The starting design is a 74-residue minibinder that lies against its target, a DUF3168 domain-containing protein from Actinomycetes, mainly through its third and fourth helices. All structures and outcomes here come from calculation, and none has been measured.

Target sequence: MSFLPHTELVAIAWLKGVPGIPDGAVGTTLPADSSAWPDGFLQIGVVGGSKHRDVPQHQPVVQVDCWAANPSGAKPPWGKANQLAERICRHCYGGVDDALPVQREVTLPDGYQAARVQSAYVVTEPRRIPSDEARYARYSLDLQLFWVAV

Starting design: SSEAMRRAKALVEQMVRDGDTSEEIAERLIRIALQSPRLSNRAVLYLNMNLAATKDKEVKIALFRITQTIDRAQ

Backbone model:
């Protein structure tokens, strides 16, 4: 018997397919040591959305925090964090050179039903999130996914 | 382009109002995709945004069937 995948699992799997997102750089928990994410990290959390009553489509909204670190610098690497966020935005609009389409089945761990993402929409455009740590930069956006279990 | 996107959205909405089948609408969207994958992606997004926004159960079911038809064609 296969379980229905939860929102975070589907969102992580879909975001891993966005062009230019580093391998292993998508999750719900930011690793404490930035050496674990030298090319950036996408941290996601569910902020809203619900299942339709009349059709089996899920329409969750997730917040995506795009992190970058400059361990040797005194200034936050805002450009790197922004580039991660803009890659997500560009993919949602269907860039002509993207290796994967927006509409795709995502790879999930064994034991879950397959999920197909049908659309992605940037609900809130990326914005800087100030931090007390000068070496870290974070841009945050809200992403809505439209997906079905297969 | 934005003009092509507006036309694709209006076409989908018109075809739904006119009672066209999910297959007919999906076929039209697939033809648009052959011209421009970027236009097809935007048209499917507007389809799903309308699916999310509508409160009419029959329209919602029709829009969902169109998404499923497009999925099978891909």

Helix 3 crosses the target's strands: binder L45 and M49 rest against target Y121, and binder N48 hydrogen-bonds to target S119 and nearby Q57. Helix 4 follows a target loop, with binder K60 forming a salt bridge to target D54 and binder F64 settling against target V55, P56, Q57 and strand residue V148. Further along, binder D71 pairs with target R116.

## Variant 1: S40→G and A52→K

Together, these helix 3 substitutions are predicted to stabilize the complex. Position 40 has no lasting target contact in either form. Binder A52 only grazes the target, whereas lysine reaches target Q59, Q144 and F146 and hydrogen-bonds to Q144. Elsewhere, binder R42 and L45 meet target Y93, and binder D71 trades target R116 for R104. The lysine's reach is a plausible cause, though neither substitution is tested alone. Both enter the current lead.

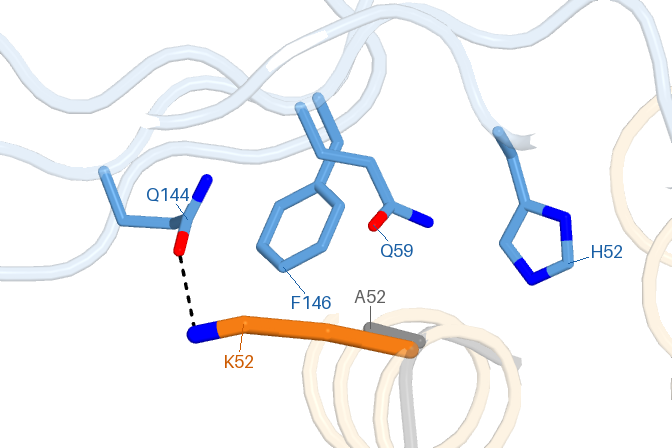
Binder A52→K beside target H52, Q59, Q144 and F146, with the old side chain gray, the new one orange and target residues blue. Throughout, dashed lines are the polar contacts of just the one model drawn; only those that persist from model to model count as bonds in the text.

## Variant 2: P37→K and K52→T

The calculation disfavors this pair. Binder P37 loses its contact with target D98 and A99 on becoming lysine. The short threonine at 52 hydrogen-bonds to target Q59 but no longer reaches Q144 or F146. Either loss could be responsible, and neither substitution is kept.

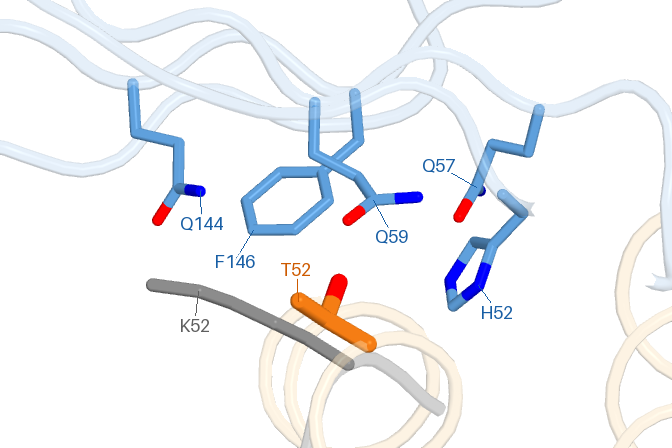
Binder K52→T near target Q59, Q144 and F146.

## Variant 3: F64→I

This variant is predicted to bind far worse, and the model cannot place it reliably on the target. In the current lead, the helix 4 phenylalanine spans target V55, P56, Q57 and V148. Isoleucine is also hydrophobic, but its smaller, branched side chain probably cannot cover that patch. F64 stays.

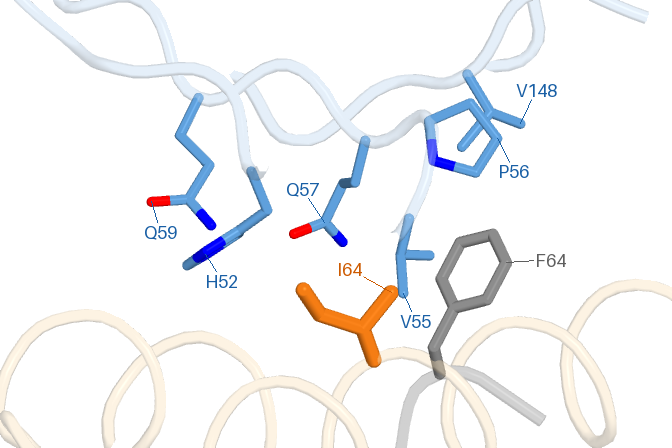
Binder F64→I with target V55, P56, Q57 and V148.

## Variant 4: F64→M

The predicted effect is strongly negative, with no dependable binding geometry. Methionine is longer and more flexible than isoleucine, yet it too lacks the broad, flat ring that lies against the target loop. Hydrophobicity alone seems insufficient, and the current lead is unchanged.

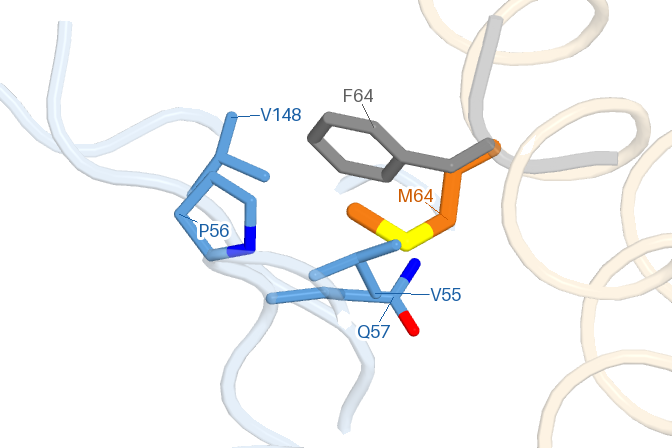
Binder F64→M, laid onto the earlier design's pose, near target V55, P56, Q57 and V148.

## Variant 5: L45→V and N48→V

These helix 3 substitutions are predicted to destabilize the complex severely, leaving its arrangement uncertain. Binder L45 touches target Y93, S119 and Y121, while binder N48 hydrogen-bonds to target Q57 and S119. Valine shortens the first side chain, removes the hydrogen-bonding amide of the second, and suits helices poorly. These costs cannot be separated, and the pair is dropped.

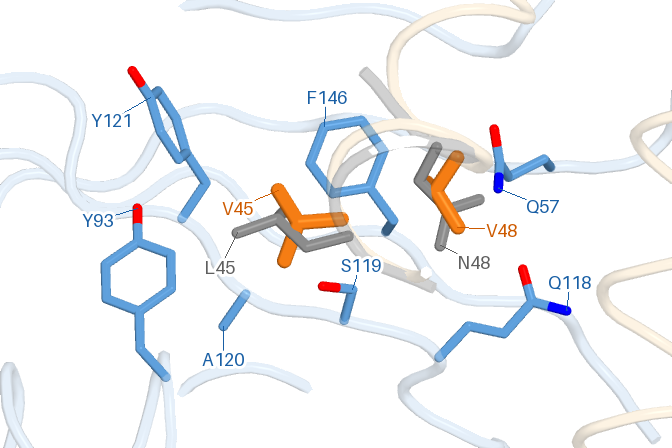
Binder L45→V and N48→V facing target Q57, Y93, S119, Y121 and F146.

## Variant 6: R42→N and Q74→H

The pair is predicted to be deleterious. At the binder's C-terminus, histidine touches target L100 just as glutamine does. On helix 3, asparagine gives up the arginine's contact with target Y93. Binder L45 also leaves Y93, and binder D71 loses its salt bridge to target R104. Those losses may explain the result, but cannot be assigned to one substitution. Neither is retained.

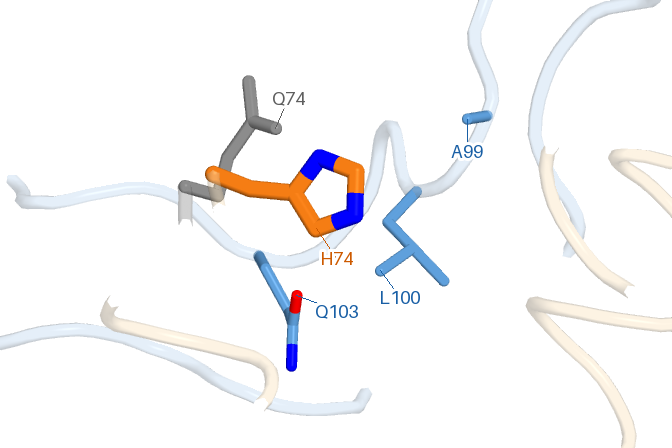
Binder Q74→H beside target A99, L100 and Q103.

## Variant 7: A53→K

This substitution is favored by the calculation, although neither residue at this helix 3 position holds a contact with the target. The changes occur elsewhere: binder V44 meets target Q103 and Q118, and binder Q68 hydrogen-bonds to Q118. Meanwhile, binder N41 and R42 let go of target Y93, and binder K52 leaves target Q59. The contacts offer no direct explanation, so the effect may be indirect. K53 joins the current lead.

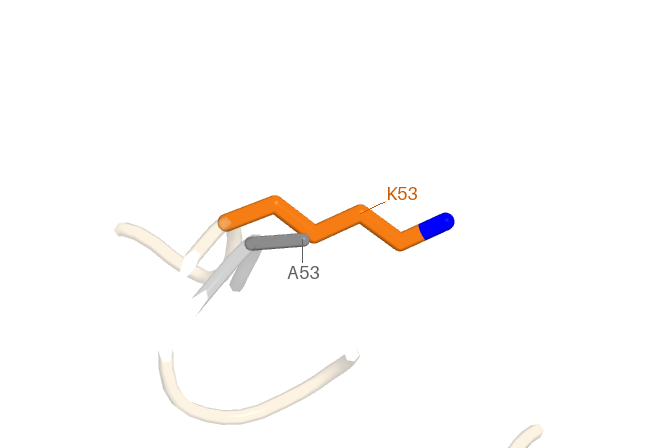
Binder A53→K, with no target residue close enough to be drawn.

## Variant 8: K60→D

A large destabilization of the complex is predicted, and no convincing docked arrangement emerges. Binder K60, on helix 4, lies against target H52 and forms a salt bridge with target D54. Aspartate removes that pairing and would probably repel D54. The lysine remains.

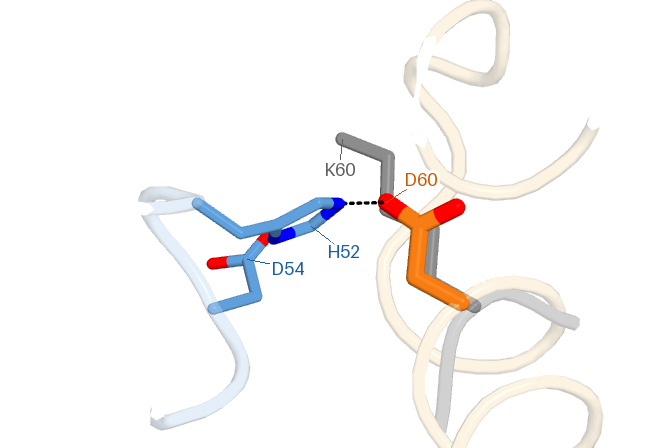
Binder K60→D next to target H52 and D54.

## Variant 9: K52→R

The change is predicted to be neutral. Like lysine, arginine hydrogen-bonds to target Q144 and touches target F146, suggesting that either long hydrogen-bond donor serves here. The current lead keeps K52.

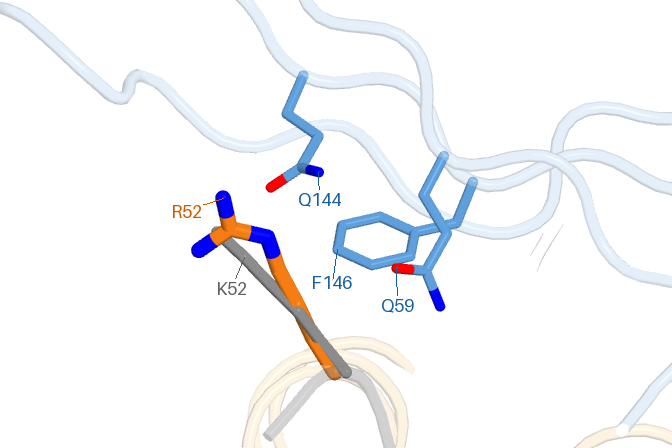
Binder K52→R with target Q59, Q144 and F146.

## Variant 10: N48→K and K57→R

The calculation strongly disfavors this combination and cannot settle how it docks. Binder K57, on helix 4, rests against target D54, and arginine preserves its charge. Replacing N48 is more drastic, putting a long, charged chain where a compact amide bonds to target Q57 and S119. That makes position 48 the likelier cause, though it is not isolated. Both are discarded.

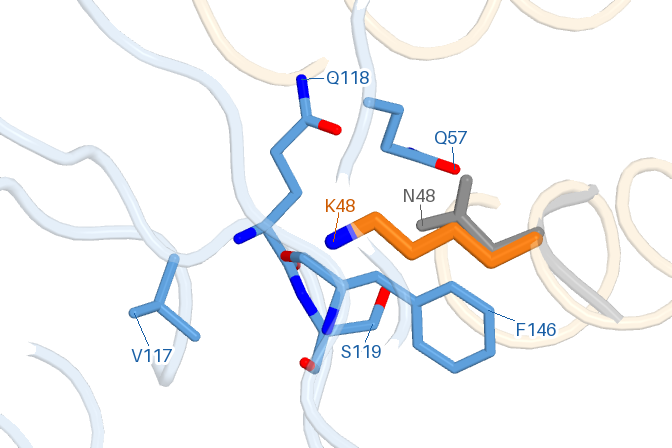
Binder N48→K, laid onto the earlier design's pose, near target Q57, S119 and F146.

## Variant 11: F64→E

Glutamate is predicted to be highly deleterious, with no trustworthy placement on the target. It would bring a charge against nonpolar target V55, P56 and V148. As with isoleucine and methionine, losing the ring is the likely common problem, so F64 is retained.

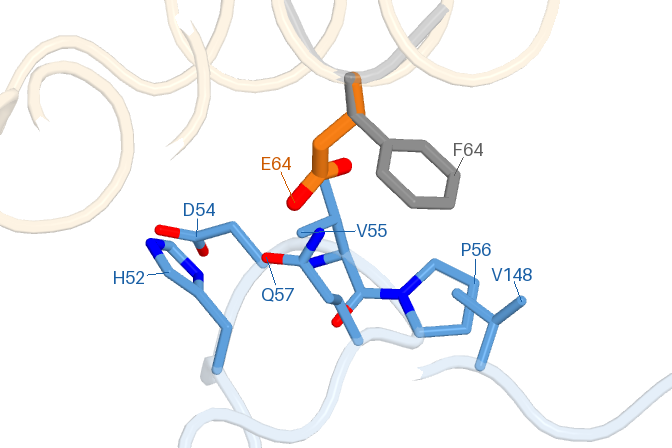
Binder F64→E, laid onto the earlier design's pose, beside target V55, P56, Q57 and V148.

## Variant 12: N41→M

The predicted effect is positive. This helix 3 position exchanges a hydrogen bond to target Q103 for nonpolar contact with target V96 and V102, and binder R38 also comes against V96. Covering the valines apparently outweighs the lost bond and the contacts shed between binder V44 and target Q103 and between binder K52 and target F146. M41 is carried into the current lead.

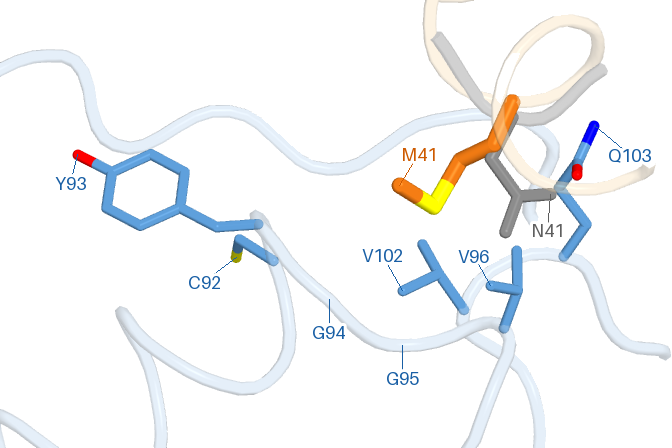
Binder N41→M among target V96, V102 and Q103.

## Variant 13: M49→I

This variant is predicted to bind about as well as the current lead. Binder M49, on helix 3, touches target Y121 and F146. Isoleucine keeps only Y121, while binder K52 regains target Q59. The site seems to tolerate another nonpolar shape, but M49 stays.

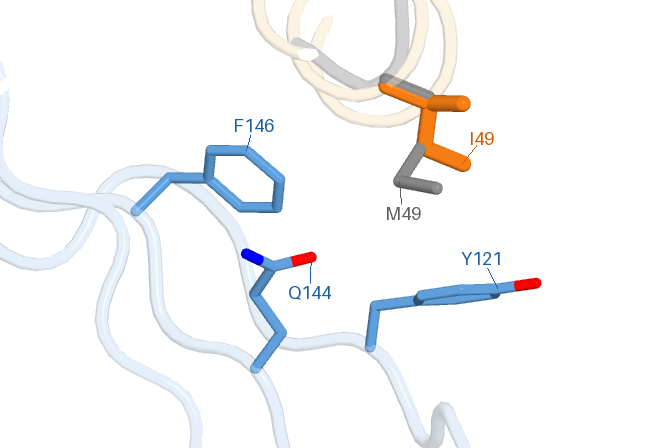
Binder M49→I near target Y121 and F146.

## Variant 14: L51→D

The substitution is predicted to destabilize the complex greatly, and its position on the target becomes unresolved. Binder L51, on helix 3, nestles against target H52 and V55, with a backbone hydrogen bond to H52. Aspartate would replace that nonpolar cover with a charge that is probably costly to bury. Leucine is kept.

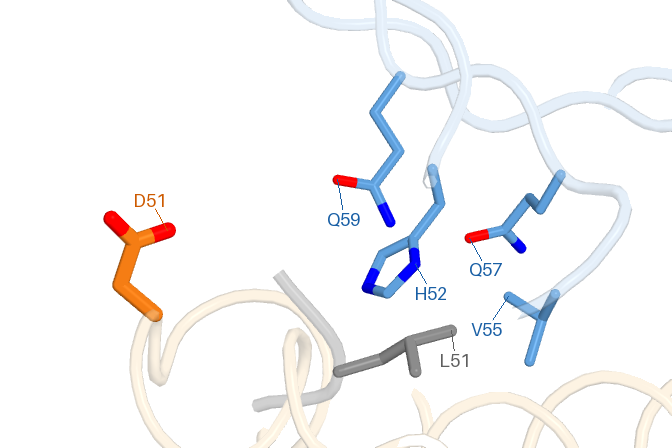
Binder L51→D, laid onto the earlier design's pose, by target H52 and V55.

## Variant 15: L45→F

Phenylalanine here is predicted to bind worse. It touches target Y121 as leucine does, and binder K52 even recovers target F146, so the contacts do not account for the decline. The bulkier ring may simply fit less comfortably. L45 remains.

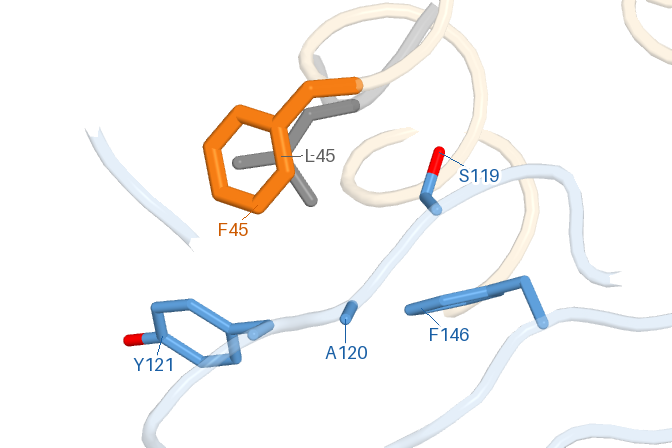
Binder L45→F facing target S119, Y121 and F146.

## Variant 16: K60→Y

Tyrosine is strongly disfavored by the calculation, which finds no credible bound structure. It is uncharged and so cannot form the salt bridge with target D54. Taken with the aspartate result, this suggests the position needs a positive charge, rather than merely the absence of a negative one. K60 stays.

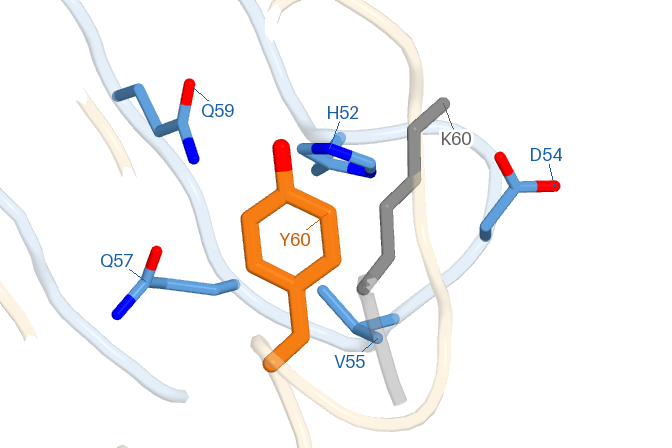
Binder K60→Y, laid onto the earlier design's pose, near target H52 and D54.

## The resulting design

The best design overall is variant 12, carrying S40→G, N41→M, A52→K and A53→K. It is predicted to bind far better than the start, and its modelled interface is confident.

Final design: SSEAMRRAKALVEQMVRDGDTSEEIAERLIRIALQSPRLGMRAVLYLNMNLKKTKDKEVKIALFRITQTIDRAQ

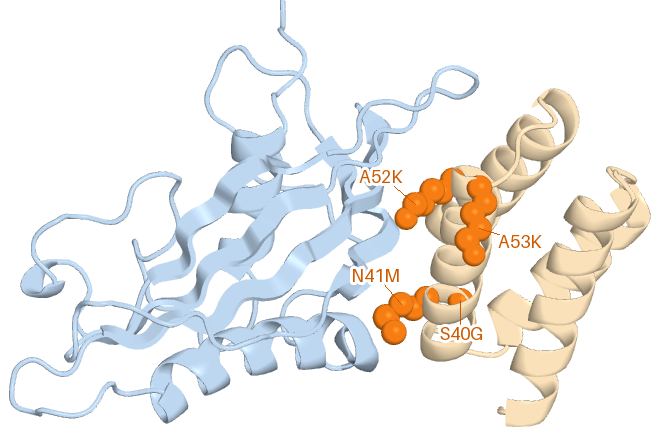
The whole final complex, with the target pale blue, the binder pale orange and side chains that differ from the start as orange spheres.

## What this target wants

The predictions favor a close match to the target loop from H52 to Q57: phenylalanine at binder position 64, leucine at 51, and lysine at 60 opposite target D54. Isoleucine, methionine and glutamate at 64, aspartate at 51, and aspartate or tyrosine at 60 are all strongly disfavored.

Along helix 3, they favor methionine at 41 over target V96 and V102, leucine rather than phenylalanine at 45, and methionine or isoleucine at 49 against target Y121. Position 52 suits lysine or arginine reaching target Q144. Binder N48, bonded to target Q57 and S119, appears worth keeping, although it is only ever changed in pairs. Lysine at 53 is favored without a direct contact, and binder Q68 and D71, never varied, complete the modelled interface at target Q118 and R116.